# Side-chain substitutions in a minibinder for PagL

The target is PagL, a lipid A 3-O-deacylase from Cereibacter changlensis. The site lies mainly across its strands and is largely hydrophobic.

Target sequence: MSYFRSIFLGAVFCASPSWSEPDRLSLLIGSAHIDASRDYQQINPGVFATWEDRAGGLDYSLGIYRNSYDGVSVAGTAALPLFEVASAEVSLLAGAALYPGEGRRFRFHIGDVAAFVGLQIRRDPVFLQVIPGGGSDPAAIISFGITLPIGR

Starting binder, 64 residues with two helices joined by a loop: GPLSPPQRVAVDVLRMTIRVLRAELAAQRAAGVSDDDDDYPFSPSELAEMIAFLEEVLRVAEQQ

Backbone model:
Amino acid sequence: MSYFRSIFLGAVFCASPSWSEPDRLSLLIGSAHIDASRDYQQINPGVFATWEDRAGGLDYSLGIYRNSYDGVSVAGTAALPLFEVASAEVSLLAGAALYPGEGRRFRFHIGDVAAFVGLQIRRDPVFLQVIPGGGSDPAAIISFGITLPIGR
Amino acid sequence: GPLSPPQRVAVDVLRMTIRVLRAELAAQRAAGVSDDDDDYPFSPSELAEMIAFLEEVLRVAEQQ
């Protein structure tokens, strides 16, 4: 039980001078599952905190949300901003999420922890995250919500 | 100029996403789905707008 807390605190302390105050709060609202053969929960309320421009120039996020299997997930992501198009920031997104009891549904997983790569598109106050499925069901997941800078 | 490795991955993800969305749009059009249909998470018009935006991102990325 305490090992997970210790690992999390260790990661935070490794970057603590730059990481103590999040720069952004995001509210996940829902998702779309493109070309899906089953019904997924598409109303996915959640909250994420983001620390922008931290280690390696990446934006790191941590959050909790109702997942597509109607359970509760915790996720961590890193985003690398790469392009700006029509006032939208486009980033390469990578991350991992805990899907209790559902990890085997993901192509890339260890136990109930799934890993993913995709894109994040942000034009305040809205964001989208796109995770294409590499030929599995669904073909892609598009998550969306509201995002706001904080503390500045 | 040449794309960096993370930019190349992003271009690959862009191309895959565009392919998936185009296939969905084509399937909806073949089925006669209208913009008023609530059974689809994105309407044909919304899919078309998303595809156009992603194609513009791809164009910008490939002009680096």

Nothing here is measured in a lab: both the structures and the outcomes are computed predictions. Each trial modifies the baseline, meaning the best design so far. Substituted residues always belong to the binder.

## Trial 1: valine in place of Gln7

Problem: Would valine in place of Gln7 disrupt binding?

Solution: No, predicted binding improves greatly, and this becomes the baseline. In helix 1, Gln7 lies against the target's Leu82 and Phe83, whereas valine only grazes Leu82. The binder's Val57, Val60 and Gln64 now meet Phe83, while its Phe53 and Glu56 lose contacts around the target's Val85. Removing the longer, polar side chain may let helix 2 settle against Phe83.

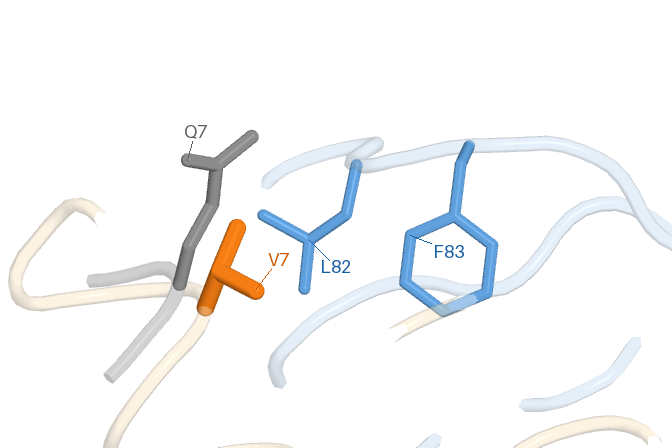
Valine in place of Gln7 near the target's Leu82 and Phe83, with the old side chain gray, the new one orange and target residues blue. Only one of the repeated predictions is pictured each time, with dashes for its possible hydrogen bonds; only those that persist from model to model count as bonds in the text.

## Trial 2: leucine in place of Met16, methionine in place of Ala61

Problem: With leucine in place of Met16 and methionine in place of Ala61, should we expect improvement?

Solution: No, expect a steep decline. Met16 in helix 1 contacts the target's Pro132, and Ala61 in helix 2 contacts its Phe83. The variant cannot be placed reliably on the target. Branching at 16 or bulk at 61 could be responsible.

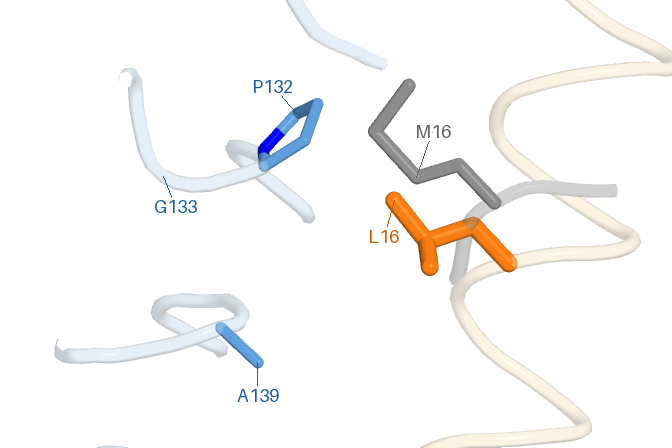
Leucine in place of Met16, near the target's Pro132 and Ala139.

## Trial 3: leucine in place of Phe42, lysine in place of Glu62

Problem: Does the variant with leucine in place of Phe42 and lysine in place of Glu62 outperform the baseline?

Solution: Yes, it is predicted to bind better, and both substitutions carry forward. The smaller loop residue at 42 keeps the target's Ala32 and Ile34 but loses Ile142, while the binder's Met50 gains the target's Leu128. Position 62, in helix 2, reverses charge with no lasting target contact before or after. Neither substitution can be credited alone.

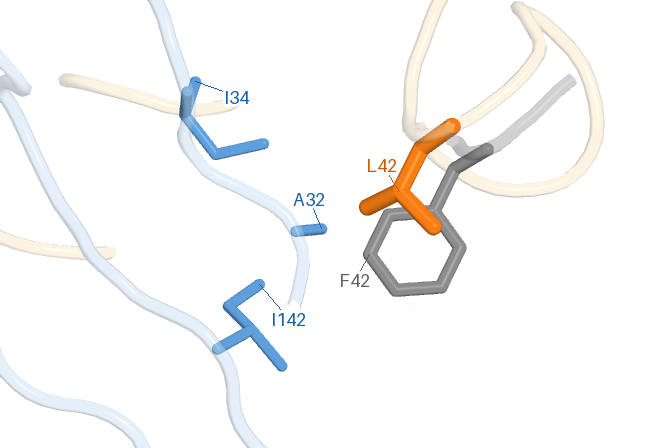
Leucine in place of Phe42, near the target's Ala32, Ile34 and Ile142.

## Trial 4: proline in place of Val13

Problem: Would proline in place of Val13 disrupt binding?

Solution: Yes, severely: the prediction no longer finds a dependable binding arrangement. Val13 rests on the target's Gly118, Leu119 and Pro132. Proline lacks a backbone amide hydrogen and probably distorts helix 1 at this central contact.

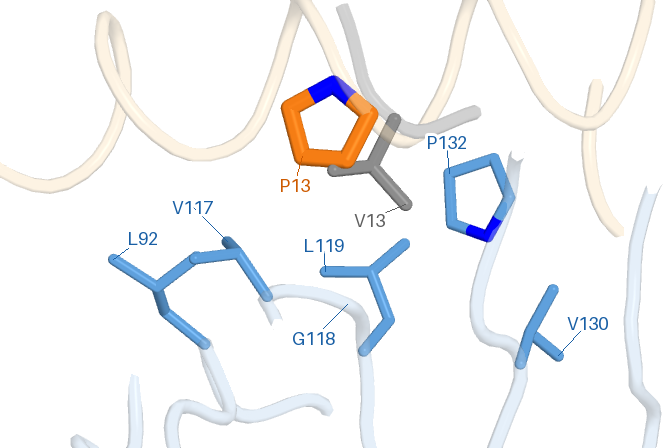
Proline in place of Val13, near the target's Gly118, Leu119 and Pro132.

## Trial 5: alanine in place of Pro6, histidine in place of Glu56

Problem: With alanine in place of Pro6 and histidine in place of Glu56, should we expect improvement?

Solution: No, expect a decline. Early in helix 1, Pro6 sits against the target's Leu80, while alanine only brushes Leu80, Leu82 and Leu92. In helix 2, histidine contacts the target's Val85 more fully than glutamate does. Looser packing at 6 may outweigh that, but the effects are not separated.

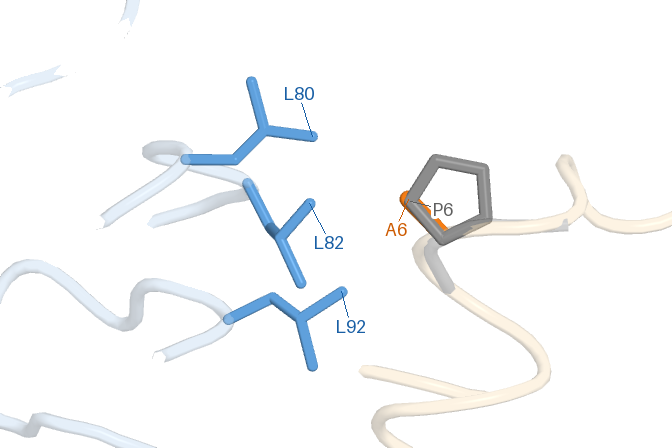
Alanine in place of Pro6, near the target's Leu80, Leu82 and Leu92.

## Trial 6: isoleucine in place of Val13

Problem: Does the variant with isoleucine in place of Val13 outperform the baseline?

Solution: No, predicted performance is on par, so valine stays. Isoleucine keeps the target's Gly118, Leu119 and Pro132, though the binder's Val20 loses the target's Ala140. Both side chains branch at the beta carbon, which may explain their similar fit.

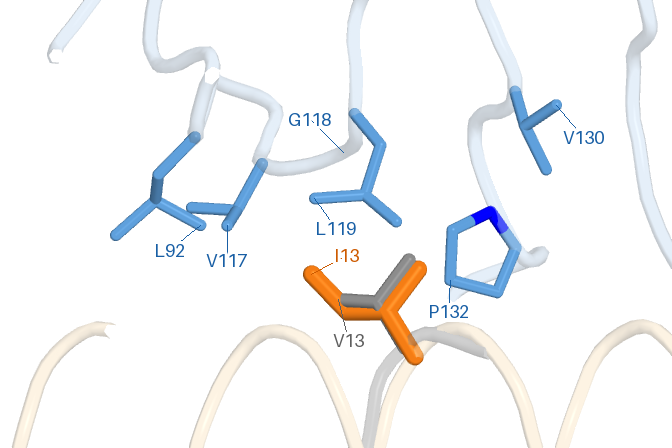
Isoleucine in place of Val13, near the target's Gly118, Leu119 and Pro132.

## Trial 7: phenylalanine in place of Pro6

Problem: Would phenylalanine in place of Pro6 disrupt binding?

Solution: No, modelled binding looks undisturbed. The aromatic ring keeps the target's Leu80 and adds Leu92. There seems to be room for bulk here but no reward, and proline stays.

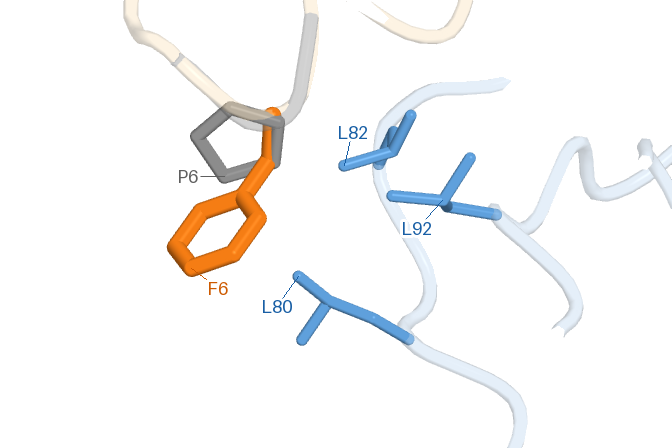
Phenylalanine in place of Pro6, near the target's Leu80 and Leu92.

## Trial 8: lysine in place of Leu21, phenylalanine in place of Leu54

Problem: With lysine in place of Leu21 and phenylalanine in place of Leu54, should we expect improvement?

Solution: No, expect a large decline. Leu21 in helix 1 nestles against the target's Ile34 and Ile142, which lysine hardly reaches. In helix 2, phenylalanine turns a glancing contact with the target's Ile121 into packing against Ile121 and Leu128. Helix 1 contacts also shift, with Val20 losing the target's Ala139 and Ala140. Charge on a hydrophobic patch is a plausible cause, though the larger ring may contribute.

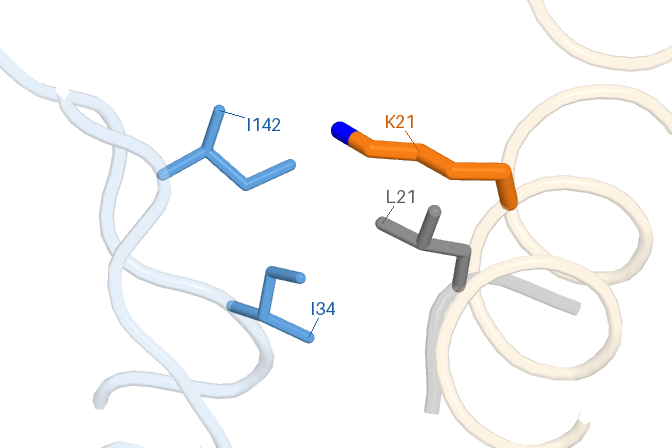
Lysine in place of Leu21, near the target's Ile34 and Ile142.

## Trial 9: isoleucine in place of Leu21

Problem: Does the variant with isoleucine in place of Leu21 outperform the baseline?

Solution: No, it is predicted to underperform. Isoleucine loses the target's Ile34 and only skims Ile142. The two side chains are isomers, so leucine's shape appears to matter as well as its hydrophobicity.

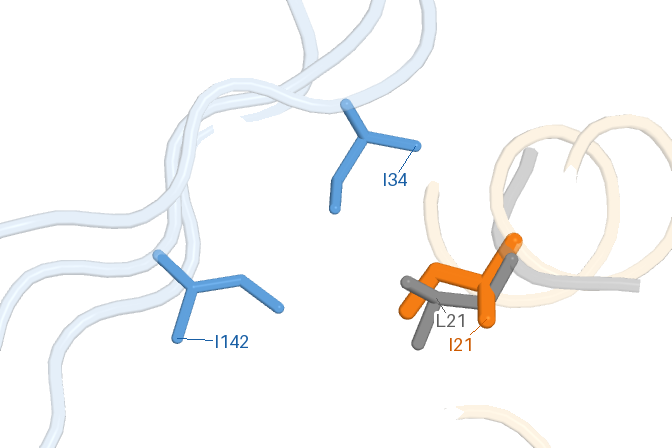
Isoleucine in place of Leu21, near the target's Ile34 and Ile142.

## Trial 10: leucine in place of Val13, isoleucine in place of Gln64

Problem: Would leucine in place of Val13 and isoleucine in place of Gln64 disrupt binding?

Solution: Yes, predicted binding falls sharply. Position 13 still meets the target's Gly118, Leu119 and Pro132, and terminal position 64 still meets its Phe83. The binder's Val20 loses the target's Ala140, but that also happens harmlessly in trial 6. The contacts do not explain the drop.

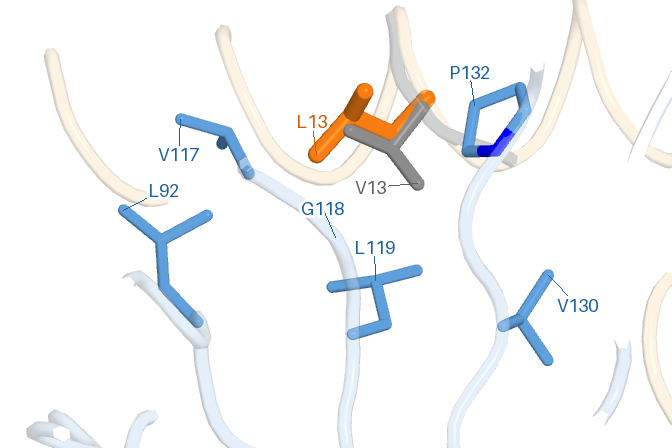
Leucine in place of Val13, near the target's Gly118, Leu119 and Pro132.

## Trial 11: aspartate in place of Val60

Problem: With aspartate in place of Val60, should we expect improvement?

Solution: No, expect a major decline. Both residues reach from helix 2 to the target's Phe83 and Val85. Holding a carboxylate against these nonpolar groups probably costs it favorable contact with water.

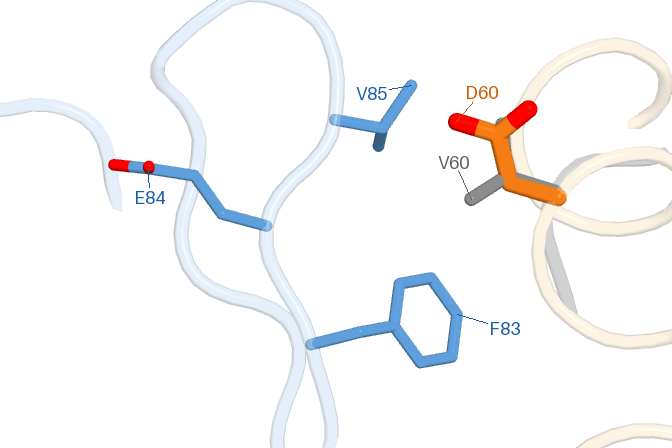
Aspartate in place of Val60, near the target's Phe83, Glu84 and Val85.

## Trial 12: alanine in place of Val20

Problem: Does the variant with alanine in place of Val20 outperform the baseline?

Solution: Yes, it is predicted to bind better and becomes the baseline. Val20 in helix 1 touches the target's Ile34, Ala139 and Ala140, while alanine keeps only Ala139. Lost contacts do not explain a gain, but alanine may relieve crowding or stabilize the helix.

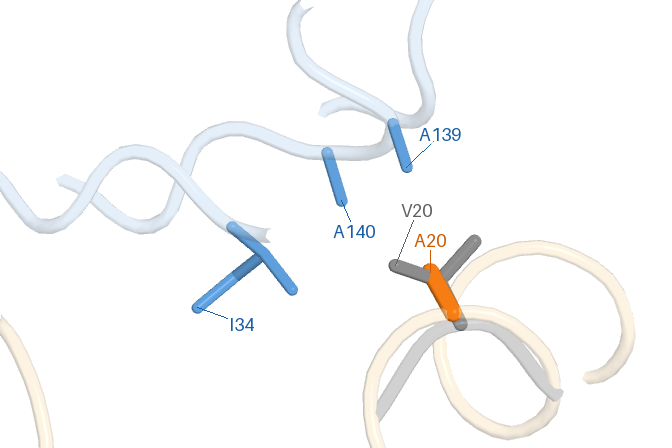
Alanine in place of Val20, near the target's Ile34, Ala139 and Ala140.

## Trial 13: asparagine in place of Pro41

Problem: Would asparagine in place of Pro41 disrupt binding?

Solution: No, predicted binding is about the same, and proline stays. This loop position keeps the target's Ala32, adds Gln42 and gains a hydrogen bond to the backbone of the target's His33. Those additions may merely offset the loss of proline's rigidity.

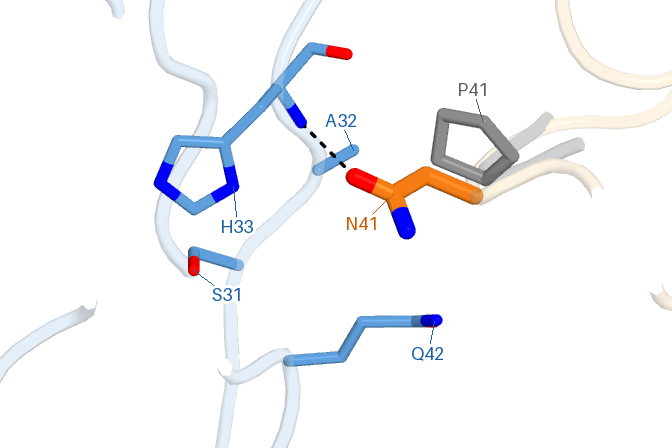
Asparagine in place of Pro41, near the target's Ala32, His33 and Gln42.

## Trial 14: proline in place of Ala10

Problem: With proline in place of Ala10, should we expect improvement?

Solution: No, expect a severe decline. Ala10 lies against the target's Leu119, and with proline the binder's placement becomes uncertain. A disturbed helix 1 is again the likely cause.

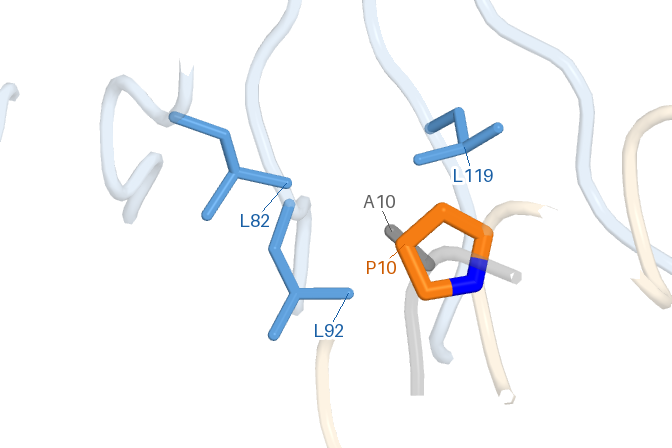
Proline in place of Ala10, near the target's Leu82, Leu92 and Leu119.

## Trial 15: leucine in place of Pro41

Problem: Does the variant with leucine in place of Pro41 outperform the baseline?

Solution: No, it is predicted to underperform. Leucine keeps the target's Ala32 and adds Gln42 and Phe144. It may give up proline's rigidity without asparagine's compensating hydrogen bond.

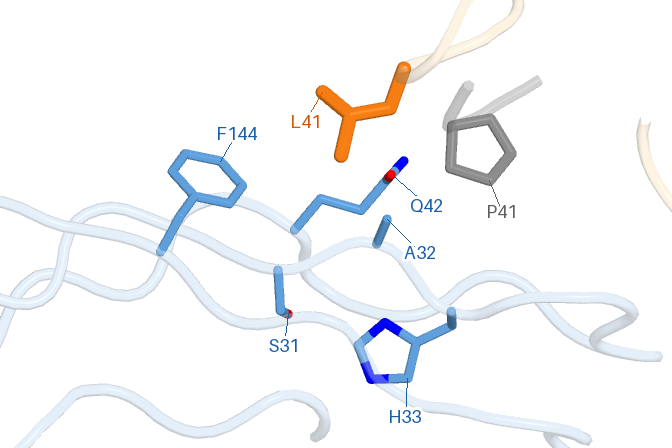
Leucine in place of Pro41, near the target's Ala32, Gln42 and Phe144.

## Trial 16: tryptophan in place of Leu42

Problem: Would tryptophan in place of Leu42 disrupt binding?

Solution: No, modelled binding is essentially unchanged, so leucine stays. Leu42 now touches only the target's Ala32, and tryptophan adds Ile142. However, the binder's Pro41 and Met50 lose Ala32 and Ile142, respectively, so the ring seems to replace its neighbors' contacts.

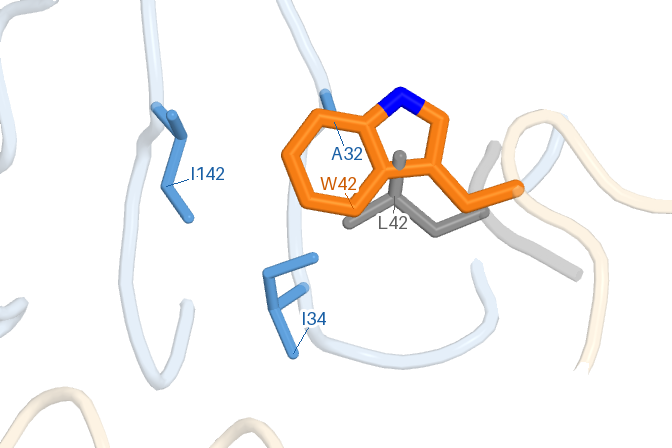
Tryptophan in place of Leu42, near the target's Ala32 and Ile142.

## The final design

The best design comes from trial 12 and carries Val7, Ala20, Leu42 and Lys62. It is predicted to bind far better than the start, with a confidently modelled interface.

Final sequence: GPLSPPVRVAVDVLRMTIRALRAELAAQRAAGVSDDDDDYPLSPSELAEMIAFLEEVLRVAKQQ

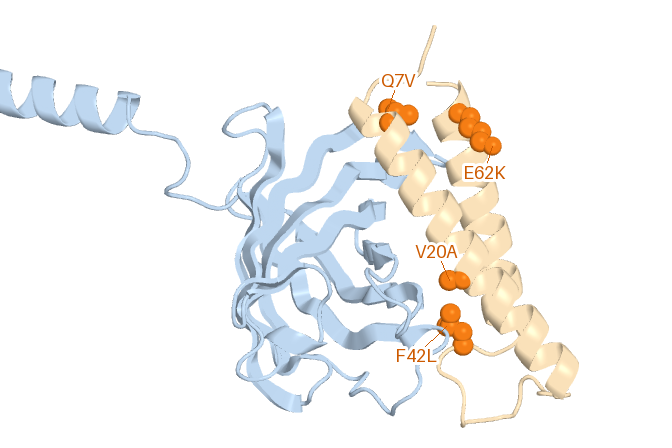
The final complex, with the target pale blue, the binder pale orange and side chains that differ from the start as orange spheres.

## What this target wants

The predictions favor two helices presenting well-fitted nonpolar side chains. In helix 1, they favor valine or isoleucine at 13 against the target's Gly118, Leu119 and Pro132, and leucine at 21 against its Ile34 and Ile142. Valine beats glutamine at 7, and alanine beats valine at 20. Position 6 accepts proline or phenylalanine.

From helix 2 onward, the binder's Val57, Val60, Ala61 and Gln64 gather around the target's Phe83, with Met50 and Phe53 covering its Leu128 and Ile121. The binder's loop tolerates proline or asparagine at 41 and leucine or tryptophan at 42.

The predictions disfavor proline at 10 or 13, aspartate at 60, isoleucine at 21 and leucine at 41. Lysine at 21 is also suspect, though tested only in a pair. Extra contacts alone are a poor guide to predicted binding here.